A binder for this site on the T9SS type A sorting domain-containing protein of Arachidicoccus ginsenosidivorans has to cover exposed hydrophobic side chains while also satisfying the polar and charged groups right beside them. Strands and loops both contribute to the surface, so shape and chemistry change over short distances.

The target sequence: MLQSLKAYPNPTQGIFSIHINGVTSPKGQLLIVDFSGRILIQKEITNTDTKINLSGLAAGKYILNYRDGDHYANLKIIKK

The starting nanobody (VHH), numbered sequentially along its chain and not by an antibody scheme: QVQLQESGGGLVQAGGSLRLSCAKSGRTSSNLDIGWFRQAPGKEREFVAAIIWEFGVANYADSVKGRFTILRDKGMNTAYLQMNSLEPEDTAVYYCAAARFFSRSPSEYDFWGQGTQVTVSS

Structure prediction before any mutation:
């Protein structure tokens, strides 16, 4: 099965969701990294749907970096 | 099969500079993130710097921040570690490592180079 990750809404006002297809019991690691390289959020992902809260962060661009075994995602997230 | 080849190590006086290179090769190497780690005798491998390959975004250990810069050249499929203001405490074997995930932990990296010695004399 092909695993995929979607993040929405993007842009976000602060809260967005991730949805993982292709697996029923994910066991992944998610990072939110700013473009200066700071790791702002690190979270284990064990559900196919997870909410991520950036409300305490400045408006700007962020990187969502995700791994679960051989499955990866690397997305730009825009916070307004 | 991903392979990593480090180069650029050597002997340098304190206050000097070196640039390490890590060339990635192999069929699935092009989008791998790169981390640099170092290991002094009798110590655990410690994080130095890492770069998110797609975006060129870097993270550094506090001990090297402001002195070291990690860079990448997508065309050459190569990462670099520019090391300035070197101190004797920077003496170690330096390893590059690759994964499809950005991490400060060596356990998260799937591929490793053989290492290159950096020696900083006072």
């Amino acid at each position: 099965m092909l695993q995929s990750l979607k993040a929405y809404p993007n842009p976000t006002q602060g809260i967005f969701s991730i949805h993982i297809n292709g697996v029923t019991s994910p066991k992944g690691q998610l990072l939110i990294v700013d473009f200066s390289g700071r790791i702002l959020i690190q979270k284990e992902i064990t559900n196919t749907d997870t909410k991520i809260n950036l409300s305490g962060l400045a408006a700007g661009k962020y990187i969502l970096n995700y791994r679960d075994g051989d499955h990866y995602a690397n997305l730009k997230i825009i916070k307004k | 099969q991903v392979q990593l080849q480090e180069s650029g190590g050597g002997l340098v006086q304190a206050g000097g500079s070196l640039r390490l290179s890590c060339a990635k090769s192999g069929r699935t190497s092009s989008n791998l993130d790169i981390g640099w780690f170092r290991q002094a005798p009798g110590k655990e491998r410690e994080f130095v710097a890492a770069i998110i390959w797609e975006f060129g975004v870097a993270n550094y250990a506090d001990s090297v921040k402001g002195r070291f810069t990690i860079l990448r050249d997508k065309g050459m499929n190569t990462a670099y570690l520019q090391m300035n203001s070197l101190e004797p405490e920077d003496t170690a074997v330096y390893y590059c490592a690759a994964a499809r995930f950005f991490s400060r932990s060596p356990s998260e990296y799937d591929f490793w180079g053989q290492g290159t010695q950096v020696t900083v004399s006072s």

Nothing here is measured: the structures are predictions, and each outcome is computed from the modelled interface.

At the start, the binder's CDR2 lies over the target's hydrophobic Val33, Phe35 and Ile63, with hydrogen bonds to Asn74 and the Gly37 backbone. CDR3 reaches the target's Leu31, Ile39, Asn65 and Tyr72, and its Glu108 and Asp110 both form salt bridges with the target's Arg67. Each trial makes one or more swaps in the parent, the best design so far, and is compared with it.

Trial 1, A58K+R100A+F102P, is expected to reduce affinity sharply, and the variant cannot be placed reliably on the target. In the parent, Ala58 only grazes the target, Arg100 rests on target Tyr72, and Phe102 covers target Val33 and Ile39 while its backbone hydrogen-bonds to Asn65. Alanine removes most of the arginine side chain, and proline has neither an aromatic ring nor a backbone NH. Either loss could matter.

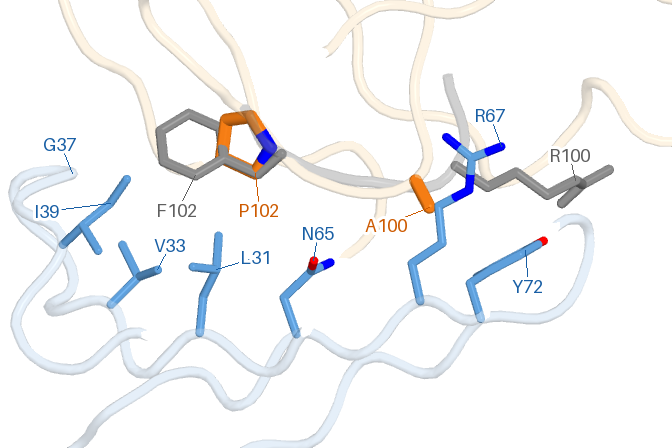
F102P and R100A near target Val33, Ile39, Asn65 and Tyr72, with old side chains in gray, new ones in orange and target residues in blue. Only one of the repeated predictions is pictured each time, with dashes for its possible hydrogen bonds; the text counts only contacts that most of the models share.

In trial 2, E54L+R100I+F101E, the modelled interaction gets much weaker, with no dependable pose. Leucine cannot keep the hydrogen bond from binder Glu54 to target Asn74, and isoleucine lacks the reach and charge of Arg100. Glutamate puts a charge where binder Phe101 lies against target Gln29, Leu31, Asn65, Tyr66 and Arg67. The three effects cannot be separated.

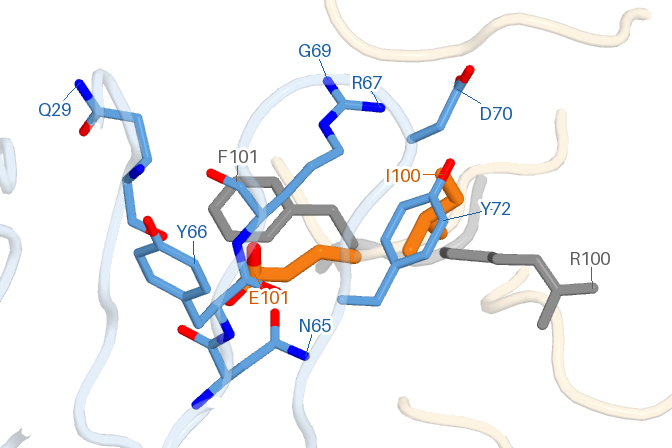
F101E and R100I, overlaid on the parent's pose, near target Gln29, Asn65, Arg67 and Tyr72.

Trial 3, I52L, is expected to enhance affinity, and this variant becomes the parent. In CDR2, Ile52 touches target Val33 and Ile63, whereas Leu52 keeps only Ile63, so the direct contacts do not explain the gain. Leucine branches one carbon farther from the backbone and may let its neighbours settle better. In the new parent, binder Phe102 also reaches target Leu31, and Arg100 hydrogen-bonds to target Tyr72.

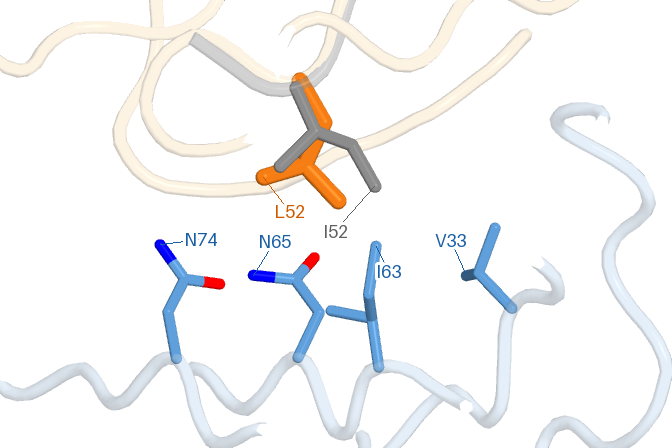
I52L beside target Val33, Ile63, Asn65 and Asn74.

With N31D+A58K+F102P in trial 4, the modelled interaction gets far weaker and no convincing complex emerges. Binder Asn31, in CDR1, only brushes target Tyr72, and Ala58 is similarly marginal at target Ser36 and Gly37. Phe102 has much more packing and a backbone hydrogen bond to lose, which makes the proline the likeliest cause, though it is not tested alone.

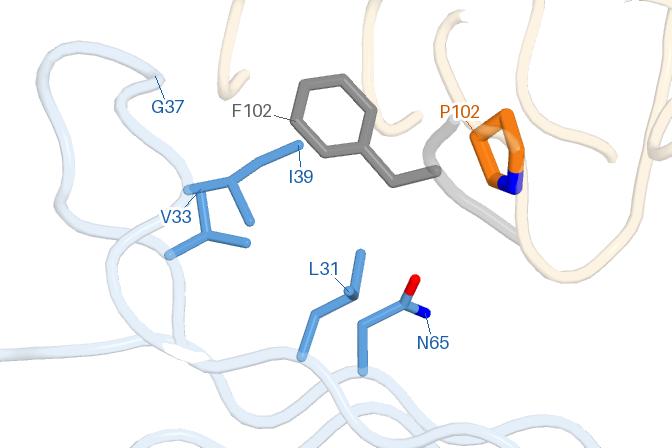
F102P, overlaid on the parent's pose, near target Leu31, Val33, Ile39 and Asn65.

Trial 5 combines E54L+F55L+R100V and is expected to reduce affinity greatly. The binding mode becomes uncertain. The swaps remove the side chains that hydrogen-bond to target Asn74 and Tyr72, along with the Phe55 ring that spans target Phe35, Ile63 and Asn74. Aliphatic residues seem a poor substitute for this mix of polar and aromatic groups.

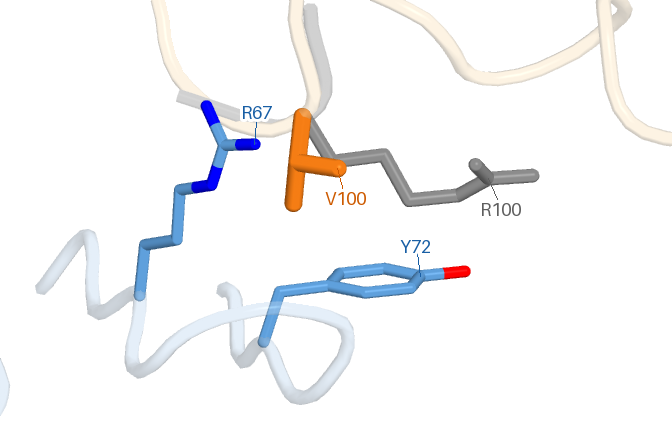
R100V, overlaid on the parent's pose, beside target Arg67 and Tyr72.

The swap in trial 6 is A99I, and the modelled interaction gets much weaker, leaving no trustworthy pose. Binder Ala99 makes only glancing contact with target Arg67, so there is little direct contact to lose. A bulky, β-branched side chain may crowd that arginine or distort the base of CDR3.

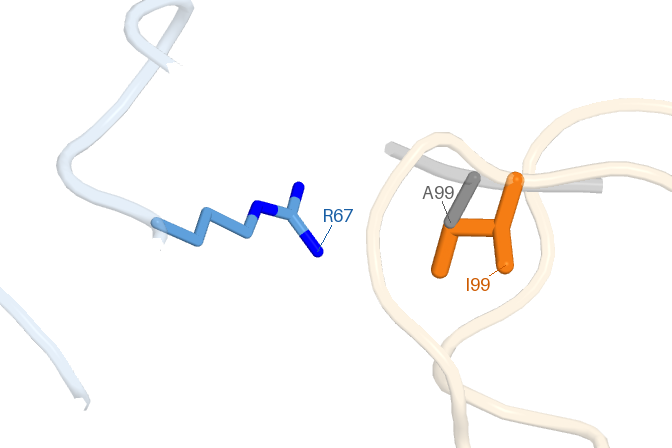
A99I beside target Arg67.

R100L, in trial 7, is expected to reduce affinity severely, and the model finds no firm placement. Binder Arg100 both lies against target Tyr72 and hydrogen-bonds to it. Leucine offers a hydrophobic surface but is shorter and has no polar tip. This isolated swap suggests that the position needs the arginine's length or its guanidinium group, which also fits the earlier variants carrying alanine, isoleucine and valine.

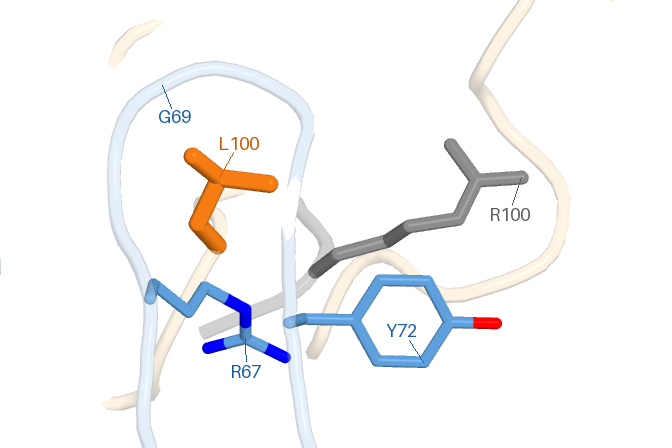
R100L near target Arg67, Gly69 and Tyr72.

For trial 8, A58L+A99P+D110L, the modelled interaction gets weaker. Leu58 stays as peripheral as the alanine, Pro99 makes no lasting contact, and Leu110 gives up the salt bridge to target Arg67. The interface rearranges: binder Asp33 now pairs with Arg67, and binder Asn31 hydrogen-bonds to it through the backbone and leans on target Tyr72. Meanwhile binder Arg100 leaves Tyr72 and Phe55 leaves target Phe35. The new contacts apparently do not make up for the old ones.

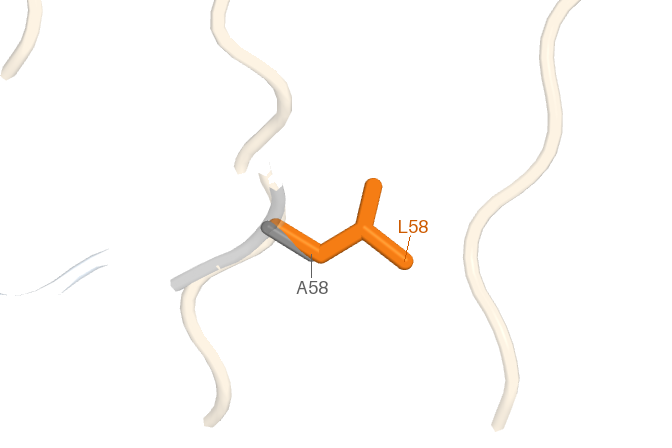
A58L, with no target residue close enough to be drawn.

Trial 9 makes A58R+F102Y+D110E, and a large reduction in affinity is expected, with the pose left unresolved. Tyrosine brings a hydroxyl to the position facing target Leu31, Val33 and Ile39, where it may lack a partner. Glutamate keeps the charge of binder Asp110 but changes its reach toward target Arg67, and arginine adds bulk at the rim. No one swap can be singled out.

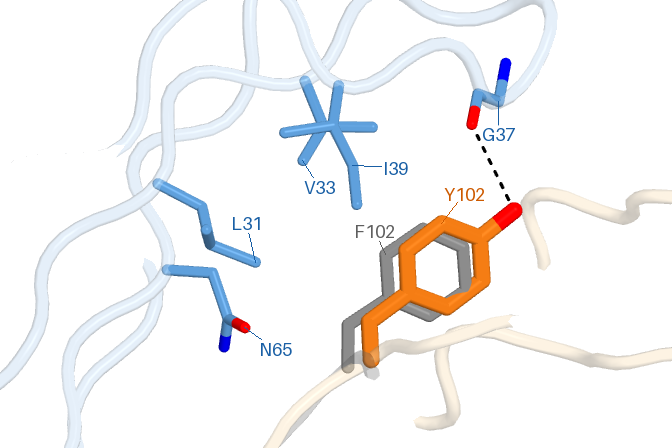
F102Y near target Leu31, Val33, Ile39 and Asn65.

In trial 10, L52I+E54I+R100V makes the modelled interaction far weaker, and no reliable complex is predicted. The first swap undoes the gain of trial 3 beside target Ile63. The other two remove side-chain hydrogen bonds to target Asn74 and Tyr72. Because Arg100 is also replaced, as in the other trials that change Glu54, the value of the glutamate itself stays open.

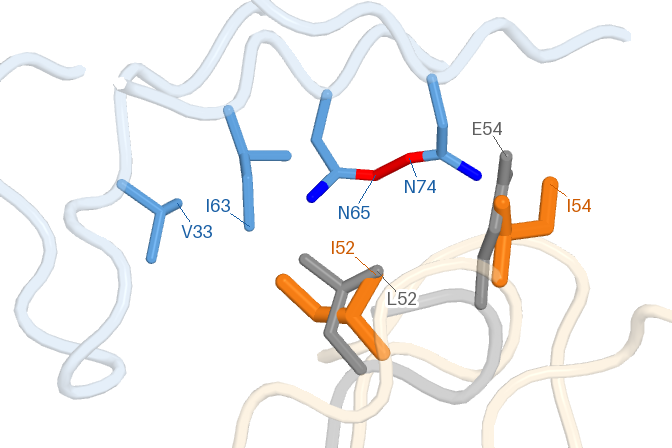
L52I and E54I near target Val33, Ile63, Asn65 and Asn74.

Trial 11 is F55L, which is expected to reduce affinity steeply. The variant has no well-defined pose. In the parent, the Phe55 ring of CDR2 lies against target Phe35, Ile63 and Asn74. Leucine is also hydrophobic, so the result points to a need for the ring's size and flat face.

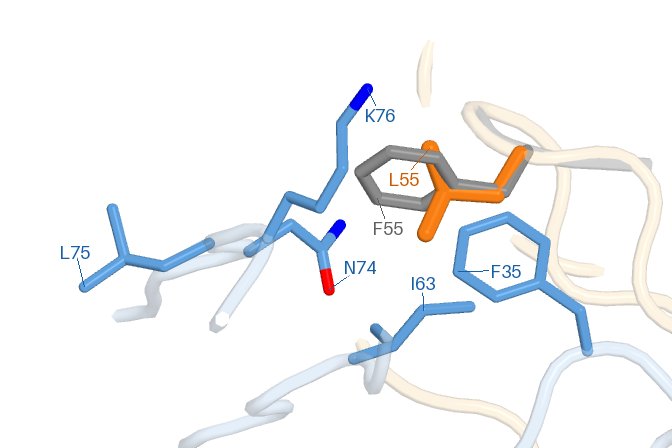
F55L, overlaid on the parent's pose, near target Phe35, Ile63 and Asn74.

With N31Q+F55Y+V57G, in trial 12, the modelled interaction gets much weaker and the binder's position is unclear. Glutamine lengthens a residue that scarcely meets target Tyr72, and tyrosine keeps the ring at 55 but adds a hydroxyl. Glycine removes the Val57 side chain from target Phe35, Gly37 and Ile63. That loss could be enough, so the trial says little about the tyrosine.

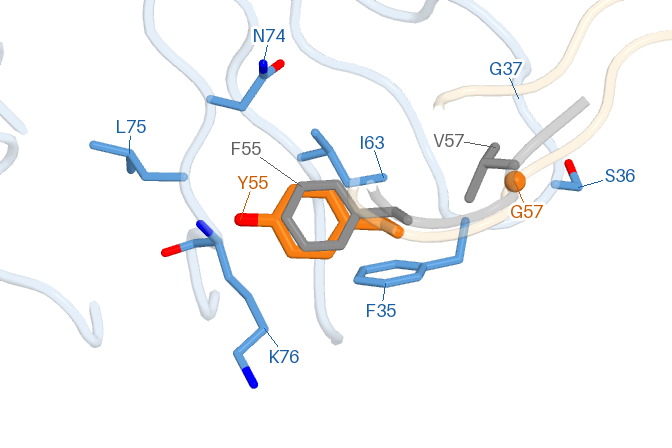
F55Y and V57G near target Phe35, Gly37, Ile63 and Asn74.

Trial 13, N31R+A58K+F101M, is expected to enhance affinity, and all three swaps pass into the parent. Binder Arg31 only skims target Tyr72 and Ala73, and Lys58 stays at the edge by Ser36 and Gly37. Met101 keeps the phenylalanine's contacts with target Gln29, Leu31, Tyr66 and Arg67, but not Asn65.

Nearby, binder Phe102 loses target Leu31. Binder Arg100 gives up its hydrogen bond to Tyr72 and settles against target Asp70 and Arg67, close to one opposite and one like charge. Flexible methionine may allow this shift, but the gain belongs to the three swaps together. Since Lys58 is tolerated here, it is unlikely to be the main problem in trials 1 and 4.

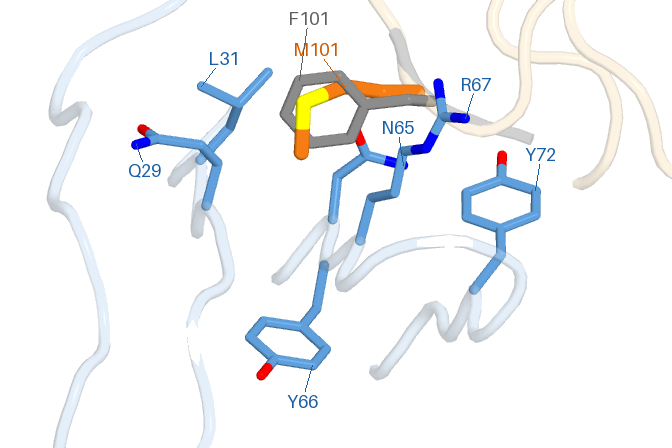
F101M near target Gln29, Leu31, Asn65, Tyr66 and Arg67.

In trial 14, N59A, the modelled interaction gets far weaker. Asn59 of CDR2 hydrogen-bonds to the backbone of target Gly37, while alanine can only brush that residue. Binder Phe102 also loses contact with target Ile39. The asparagine probably holds this target loop in position against the binder, which would explain an effect beyond its own bond.

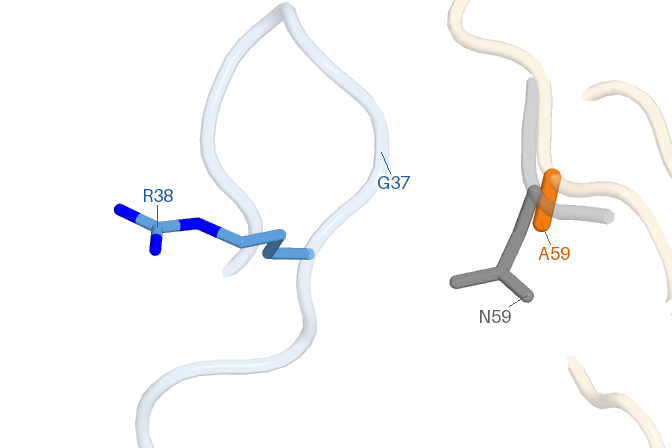
N59A beside target Gly37 and Arg38.

M101T, in trial 15, is expected to reduce affinity. Threonine makes hydrogen bonds to target Gln29 and Asn65 and still touches Arg67, and binder Asp33 gains contact with target Tyr72. However, the methionine's packing against target Leu31 and Tyr66 is gone. Nonpolar coverage seems to be worth more here than added hydrogen bonds, which must compete with water.

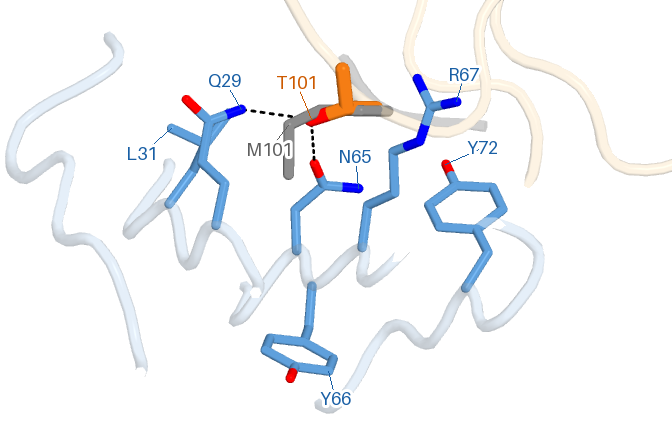
M101T near target Gln29, Leu31, Asn65, Tyr66 and Arg67.

Trial 16 makes V57G, and the modelled interaction gets much weaker, with no credible pose. Binder Val57 sits against target Phe35 and Ile63, the same pair that Phe55 covers. Glycine probably leaves a gap in this cluster and loosens CDR2. This swap alone could account for the outcome of trial 12.

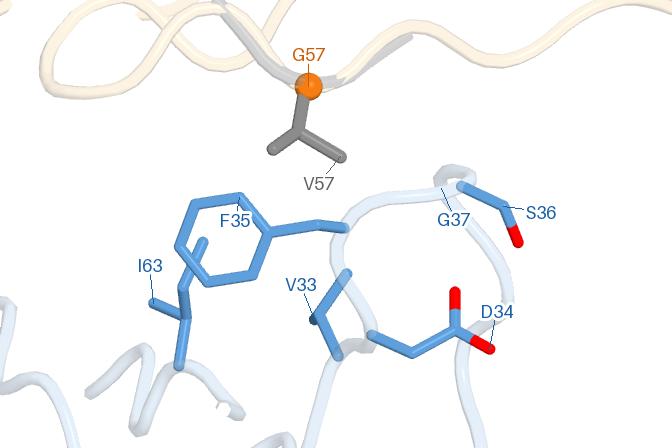
V57G, overlaid on the parent's pose, near target Val33, Phe35, Gly37 and Ile63.

For trial 17, D33N+M101F+F102P, affinity is expected to be greatly reduced, and the complex cannot be modelled with confidence. Asparagine removes the charge of binder Asp33, which lies just within reach of target Asn65. Phenylalanine at 101 restores a residue that earlier parents accommodate. Proline again takes away the ring facing target Val33 and Ile39 and alters the backbone that bonds to Asn65, making it the leading suspect.

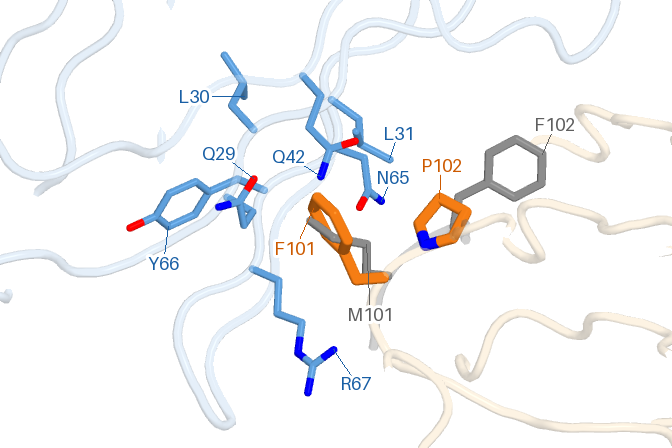
M101F and F102P near target Gln29, Leu31, Asn65, Tyr66 and Arg67.

The best design overall is the trial 13 variant, which carries N31R+I52L+A58K+F101M. Its modelled interaction is much stronger than that of the starting nanobody, and the predicted interface is of moderate confidence. In this complex, binder Arg100 forms a salt bridge with target Asp70 while still resting on Tyr72.

The final sequence: QVQLQESGGGLVQAGGSLRLSCAKSGRTSSRLDIGWFRQAPGKEREFVAAILWEFGVKNYADSVKGRFTILRDKGMNTAYLQMNSLEPEDTAVYYCAAARMFSRSPSEYDFWGQGTQVTVSS

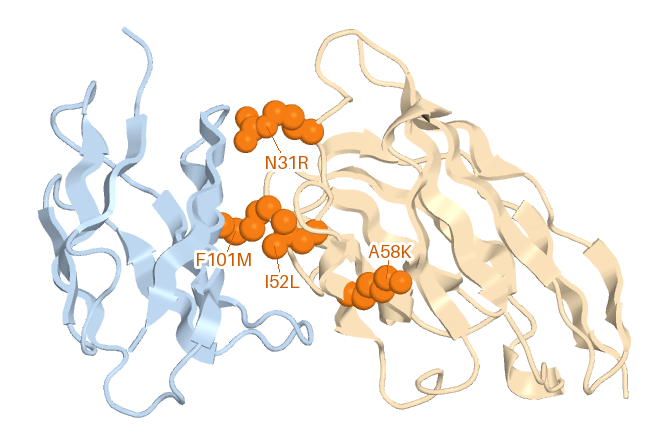
The whole final complex, with the target in pale blue, the binder in pale orange and the side chains that differ from the start as orange spheres.

Against this target, the predictions favor a close-fitting hydrophobic CDR2 over target Phe35 and Ile63, with leucine at 52, phenylalanine at 55 and valine at 57. Binder Asn59 should keep its hydrogen bond to the target's Gly37 backbone. In CDR3 they favor a small residue at 99, arginine at 100 for target Asp70 and Tyr72, and a large nonpolar side chain such as methionine at 101 to cover target Leu31 and Tyr66.

The predictions also support keeping binder Phe102 on target Val33 and Ile39, Glu54 at target Asn74, and Asp110 at target Arg67, although these are only ever changed alongside other residues. Binder Glu108 pairs with Arg67 too and is untested. Positions 31 and 58 are peripheral and can accept long basic side chains. The changes they disfavor are added bulk at 99, aliphatic replacements for Arg100, smaller side chains at 55, 57 or 59, a short polar residue at 101 and, probably, proline at 102.